Designing a minibinder against excisionase

The target was excisionase from Pseudomonadota: MAARFVRIAKFCEDTGYTVSAVETKIARGVWIEGREWILAPDNNRFIDMEGFNRWVAKQHPEVLGPVATA

The starting design was an 84-residue minibinder: SNEEEEKEQKRFYFEIRKADYIKAFSKLPKKKREEFEKFLKTVTEEELNEINREINSHGKVSPEEEEKIFSKTMKRILKKRKKQ

Structure prediction before any mutation:
Amino acid sequence: MAARFVRIAKFCEDTGYTVSAVETKIARGVWIEGREWILAPDNNRFIDMEGFNRWVAKQHPEVLGPVATA
Amino acid sequence: SNEEEEKEQKRFYFEIRKADYIKAFSKLPKKKREEFEKFLKTVTEEELNEINREINSHGKVSPEEEEKIFSKTMKRILKKRKKQ
């Protein structure tokens, strides 16, 4: 079971993203606070994995694989 | 199975990482951009993981520094491929 909110370092370990790529997406507003990432009370940034997955789906709907149907 | 789902998830992340690199490199001069895109079309998951580990070992780097590390590691990987 994967955590919904992960530190940037853990996110990079799990997904293979570089820290620089994540920082750039946050800095450029590609990922939006409250959507793909949050600021914890201790000033640590966390990635919302559900938000990240929704962002991926919008960017590349064709790479989500087969449509889940009955 | 859970193992099959994990493999598919990792492949999905691998494809997304490639797409993100293509977007990040879109601002580069055409020669560099095309060089990186050609490599990315043939890169394996393990090769891309090697590049990402190299970049991450430098900690937080600028996009320009990341590009340089990517290029250097890519050339190393390409040289390895020719020795195979």

All structures and outcomes here are model-based predictions, not experimental measurements.

Step 1. Asn52Thr was predicted to weaken binding. Asn52, in the binder's third helix, had hydrogen-bonded to the backbone of target Gly16 and rested against Thr18. With threonine there, the complex could not be modelled with confidence. The shorter, branched side chain probably could not reach the backbone as the amide had. The starting design remained the incumbent.

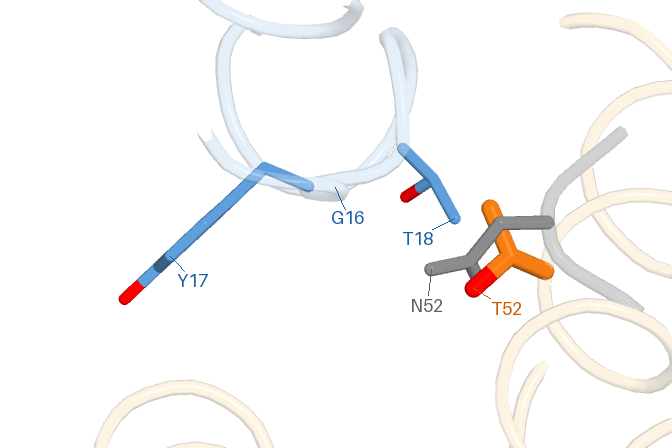
Asn52Thr near target Gly16, Tyr17 and Thr18, with the old side chain in gray, the new one in orange and target residues in blue. Here and below, any dashes link polar atoms that lie close in one sampled model; a bond that most other predictions lack is treated as absent in the text.

Step 2. Gln9Arg + Lys60Tyr was expected to enhance affinity. Lys60, in a binder loop, had lain against target Glu23 but close to the like-charged Arg45. Tyrosine kept the Glu23 contact, leaned on Ser20 and hydrogen-bonded to Thr24, while the backbone of binder Gly59 gained a hydrogen bond to Ser20. Position 9, in the first helix, made no lasting contact either way. Relief of charge repulsion and a snugger loop could explain the gain, though neither edit was tested alone. Both were carried forward.

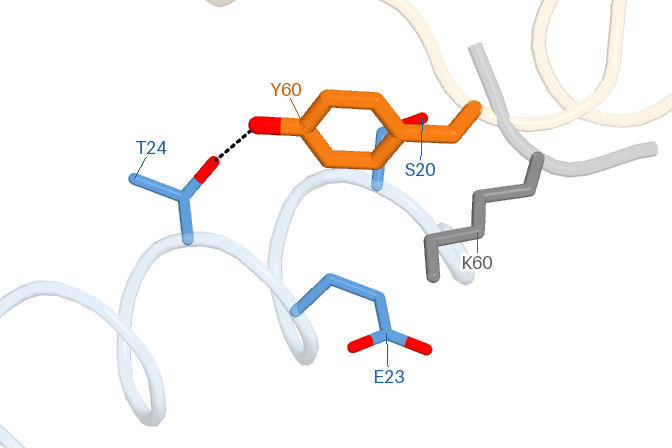
Lys60Tyr beside target Ser20, Glu23 and Thr24.

Step 3. With Tyr13Met + Ala19Gly, predicted affinity fell sharply. In the binder's first helix, Tyr13 had nestled against target Thr15, Met49 and Phe52, and Ala19 had touched His60. No reliable binding arrangement emerged for the variant. Methionine lacks a flat ring, and glycine removes a side chain while loosening helices, so either could have been responsible. The pair was dropped.

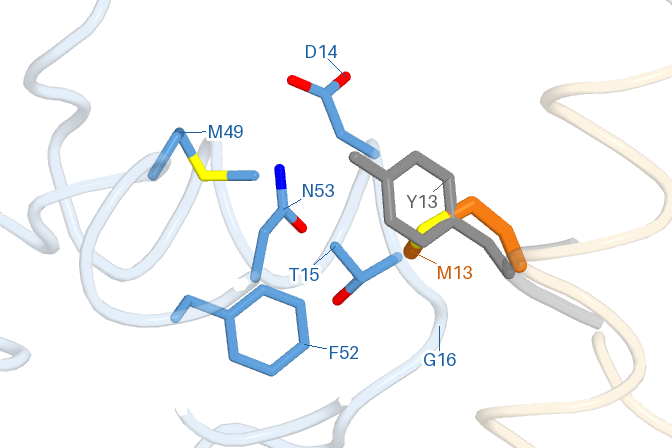
Tyr13Met, laid onto the earlier design's pose, with target Thr15, Met49, Phe52 and Asn53.

Step 4. Ile16Asn + Glu66Gln was predicted to bind much worse. Binder Ile16, in the first helix, had sat against target Val56, and Glu66, in the fourth, had hydrogen-bonded to Thr18. The variant's placement was uncertain. Asparagine is a poor partner for valine's hydrocarbon surface, and glutamine is a weaker hydrogen-bond acceptor than glutamate, so both changes may have hurt. The incumbent stayed.

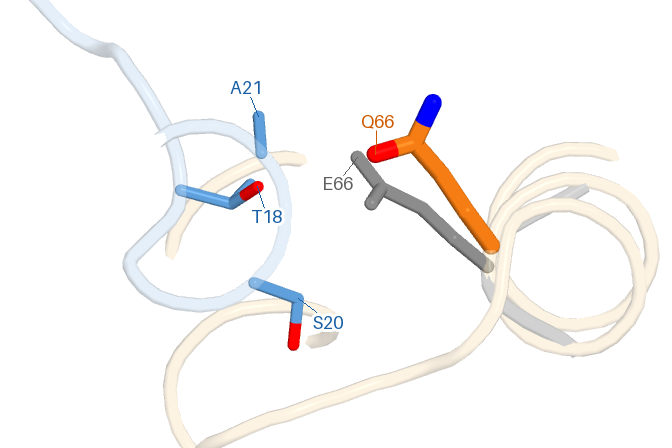
Glu66Gln, laid onto the earlier design's pose, near target Thr18, Ser20 and Ala21.

Step 5. Ala19Leu was predicted to strengthen binding. Both side chains touched target His60, but leucine offers the ring more nonpolar surface and still suits a helix. Elsewhere, binder Tyr13 gained contact with target Asn53, and binder Phe14 with Thr15 and Gly16, while binder Asn56 lost touch with Thr18. The first helix appeared to have settled more fully onto the target. This became the incumbent.

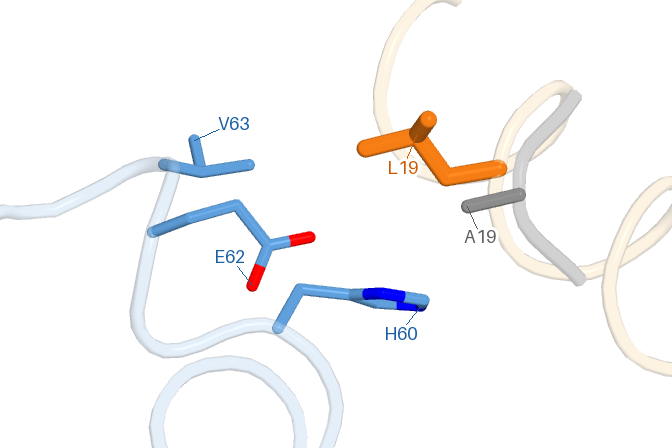
Ala19Leu with target His60, Glu62 and Val63.

Step 6. Predicted affinity dropped steeply with Glu66Arg. The binder's glutamate had both touched and hydrogen-bonded to target Thr18, whereas the arginine variant found no dependable pose. Arginine is longer, oppositely charged and a hydrogen-bond donor, so it probably could not replace a carboxylate accepting a bond from the threonine hydroxyl. Glu66 was kept.

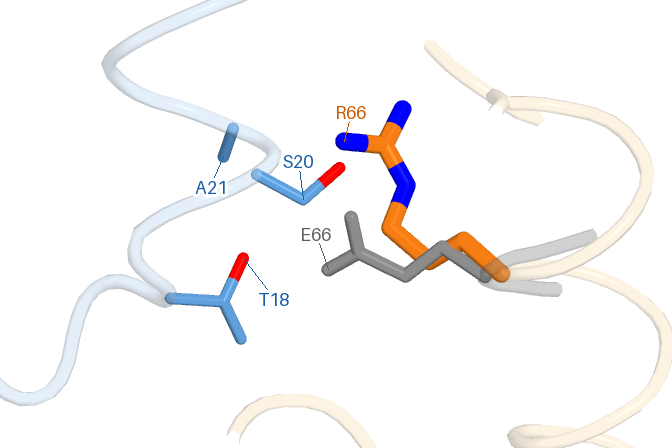
Glu66Arg near target Thr18, Ser20 and Ala21.

Step 7. Leu19Met + Asp20Gly was expected to reduce affinity greatly. Binder Leu19 had leaned on target His60. Its neighbour Asp20 had lain against target Tyr17, hydrogen-bonded to it and formed a salt bridge with Lys25. The variant could not be placed with any certainty. Glycine can supply none of those side-chain interactions, making it the likelier culprit, although methionine's share could not be separated. Neither edit was retained.

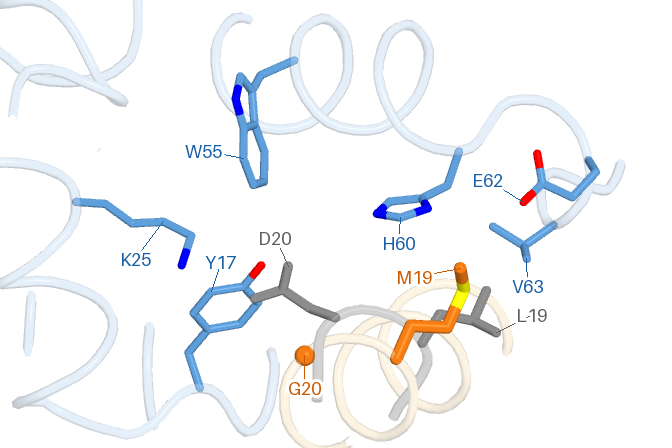
Leu19Met + Asp20Gly with target Tyr17, Lys25 and His60.

Step 8. The design carrying Tyr13His + Lys23Ile was predicted to bind far worse. Binder Tyr13 had by now been hydrogen-bonding to target Asn53 as well as fitting against Thr15, Met49 and Phe52. Lys23, further along the same helix, had hydrogen-bonded to target Gln59. How the variant would dock was unclear. Histidine is smaller and more polar than tyrosine, and isoleucine's side chain cannot hydrogen-bond, so each may have cost something. The incumbent held.

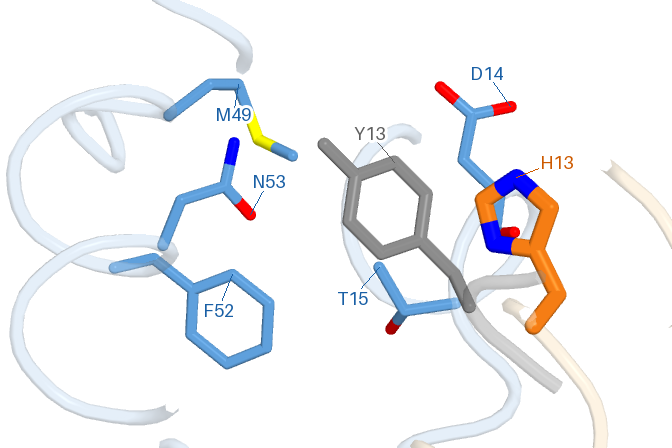
Tyr13His with target Thr15, Met49, Phe52 and Asn53.

Step 9. Glu6Met left predicted affinity about the same. Neither glutamate nor methionine, early in the binder's first helix, kept up any contact with the target. That probably explained why trading a charge for a nonpolar chain mattered so little. The edit was not adopted.

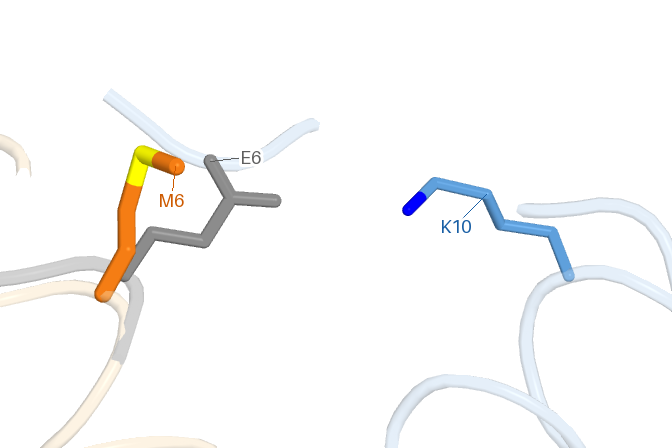
Glu6Met with target Lys10.

Step 10. With Tyr21Leu + Glu34Lys, predicted affinity rose. Tyr21, in the binder's first helix, had only grazed target Thr18, and leucine made no persistent contact. Position 34, in the second helix, stayed clear of the target before and after. The contacts did not explain the gain. An effect on the binder's own fold or overall charge was possible, but could not be assigned to either edit. The pair entered the incumbent.

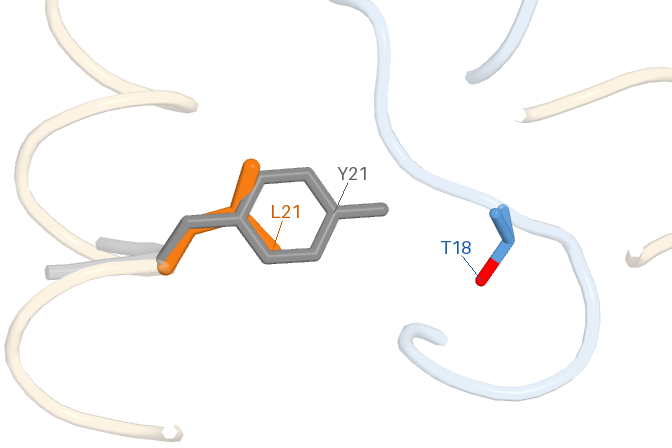
Tyr21Leu near target Thr18.

Step 11. Asn52Asp was predicted to weaken binding severely. The binder's asparagine had hydrogen-bonded to the backbone of target Gly16 and touched Thr18, and the aspartate variant had no trustworthy pose. Aspartate is nearly the same shape but cannot donate a hydrogen bond to a backbone carbonyl. Together with the threonine result, this suggested that the site needed a donor with just the right reach. Asn52 stayed.

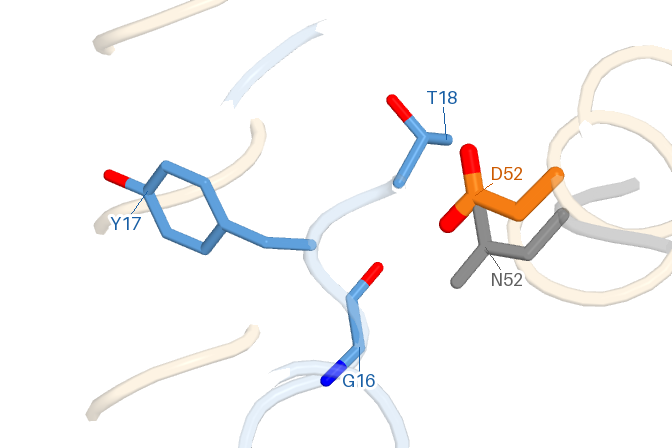
Asn52Asp with target Gly16, Tyr17 and Thr18.

Step 12. Glu66Phe was expected to reduce affinity. The binder's new ring merely brushed target Thr18, and glutamate's hydrogen bond was gone. Binder Asn56 also lost its bond to the backbone of target Val19, and binder Phe14 its contact with Asp14. As with arginine, extra bulk seemed no substitute for a well-placed acceptor. The edit was discarded.

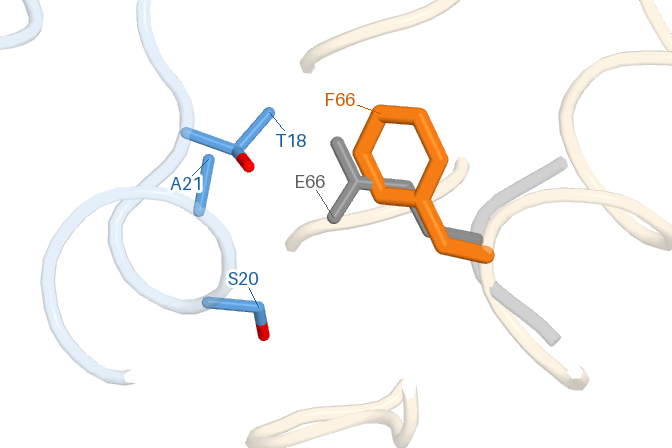
Glu66Phe beside target Thr18, Ser20 and Ala21.

Step 13. Tyr13Leu brought a large fall in predicted affinity. The binder's leucine still met target Thr15 and Phe52, but no longer reached Met49 or Asn53, and the hydrogen bond to Asn53 disappeared. This edit isolated position 13 and suggested that hydrophobicity alone was not enough: the site appeared to need tyrosine's length and polar tip. The incumbent was unchanged.

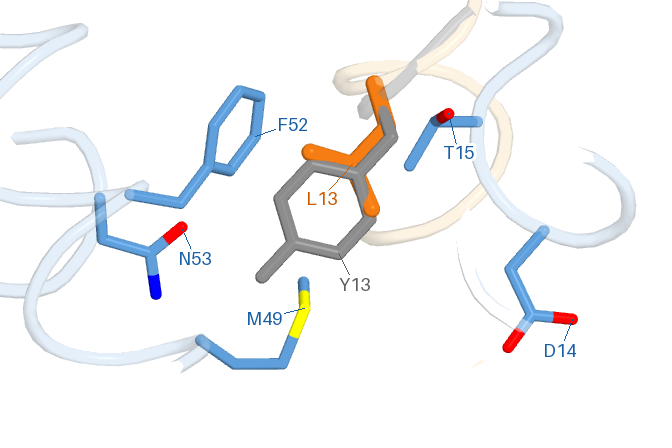
Tyr13Leu with target Thr15, Met49, Phe52 and Asn53.

Step 14. Asp20Trp was predicted to bind much worse. Replacing the binder's aspartate removed the carboxylate that had paired with target Tyr17 and Lys25, and the resulting complex was poorly defined. Tryptophan may also have crowded the site. Like the earlier glycine variant, it pointed to a need for a small, negatively charged group here. Asp20 was retained.

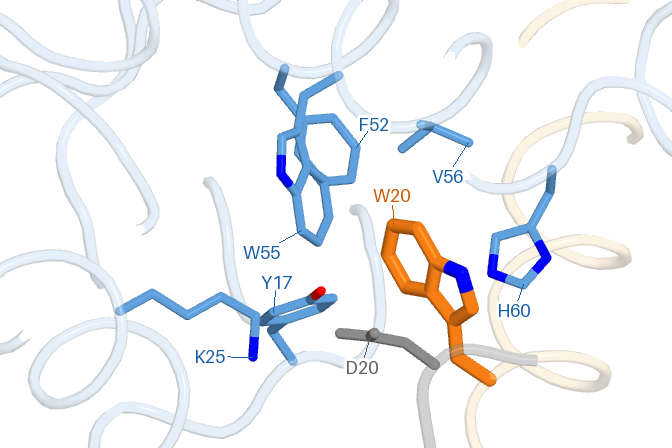
Asp20Trp among target Tyr17, Lys25, Trp55 and His60.

Step 15. Predicted affinity fell with Asn2Gln + Phe12Met. Asn2, at the start of the binder's first helix, had faintly touched target Met1, and glutamine lost that touch. Binder Phe12 had no consistent target contact in the incumbent, whereas methionine reached Leu64. Binder Asn56 also gained contact with target Val19, while binder Phe14 lost Asp14. These mixed changes did not clearly account for the decline, and both edits were set aside.

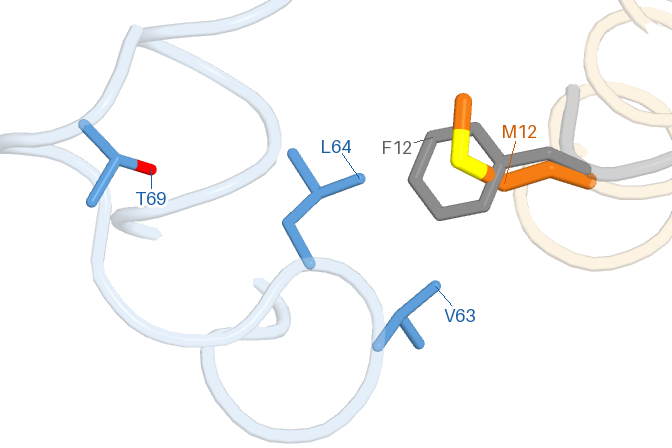
Phe12Met near target Val63, Leu64 and Thr69.

Step 16. Tyr13Phe + Gly59Met was expected to reduce affinity sharply. The binder's phenylalanine preserved the contacts with target Thr15, Met49 and Phe52 but, lacking a hydroxyl, lost Asn53. In the binder's loop, Met59 gave up the backbone hydrogen bond that glycine had made to target Ser20, perhaps because that geometry needed glycine's flexibility. Binder Phe14 again lost target Asp14. Either edit could have driven the drop, and neither was kept.

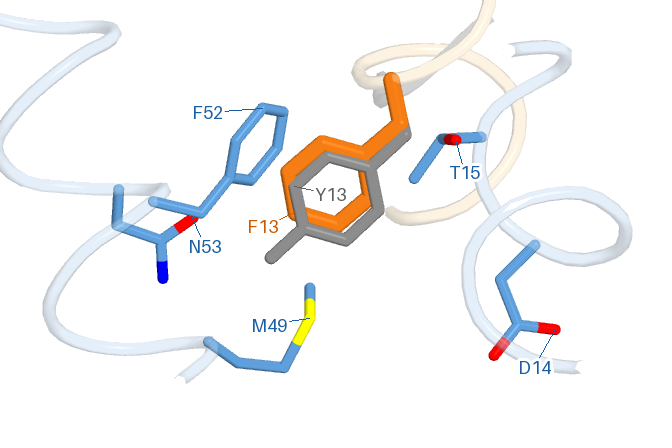
Tyr13Phe with target Thr15, Met49, Phe52 and Asn53.

Step 17. Arg9Phe + Tyr13Leu was predicted to weaken binding greatly. In the incumbent, binder Arg9 had come to rest against target Ala2, while Tyr13 held its patch from Thr15 to Asn53. The variant yielded no convincing complex. Tyr13Leu had been very costly alone, so it could account for the result, and phenylalanine at position 9 evidently did not rescue it. The incumbent stood.

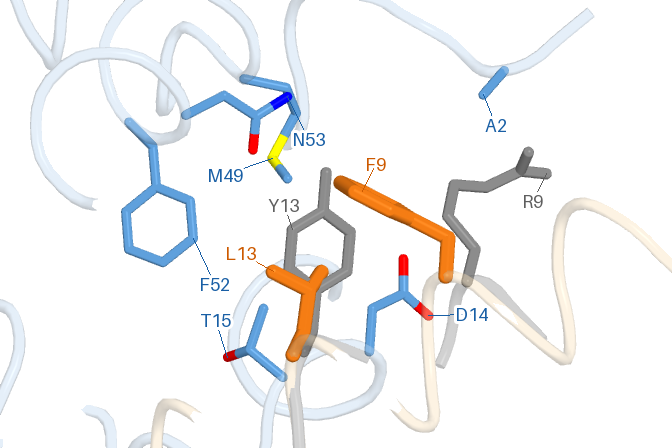
Arg9Phe + Tyr13Leu with target Ala2, Thr15, Met49, Phe52 and Asn53.

The best design overall came from step 10 and carried Gln9Arg + Ala19Leu + Tyr21Leu + Glu34Lys + Lys60Tyr. It was predicted to bind far better than the starting design, with a confidently modelled interface.

Its sequence was: SNEEEEKERKRFYFEIRKLDLIKAFSKLPKKKRKEFEKFLKTVTEEELNEINREINSHGYVSPEEEEKIFSKTMKRILKKRKKQ

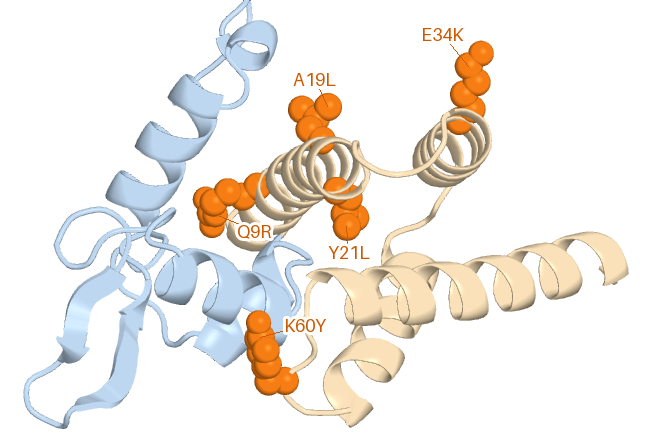
The whole final complex, with the target in pale blue, the binder in pale orange and side chains that differ from the start as orange spheres.

Against this target, the predictions favored a first helix anchored by tyrosine at binder position 13, with its ring against target Thr15, Met49 and Phe52 and its hydroxyl at Asn53. They also favored aspartate at 20 for target Tyr17 and Lys25, and leucine over alanine at 19 for His60. Binder Phe14 and Arg17 covered the stretch around target Gly16, nonpolar Ile16 met Val56 and Val63, and Lys23 hydrogen-bonded to Gln59, though none of these was tested alone.

Around target Gly16 to Ser20, the predictions favored precise polar partners: an asparagine donor at binder position 52 and a glutamate acceptor at 66, accompanied by Ile55 against Thr18 and Asn56 bonding to the Val19 backbone. The preferred binder loop offered the backbones of Gly59 and Val61 to target Ser20 and set Tyr60 against Glu23, with the evidence for positions 59 and 60 coming from paired edits. The changes to avoid, on these predictions, were shrinking Tyr13, removing the acids at 20 or 66, replacing the amide at 52 and, less certainly, adding a side chain at 59 or placing a positive charge near target Arg45.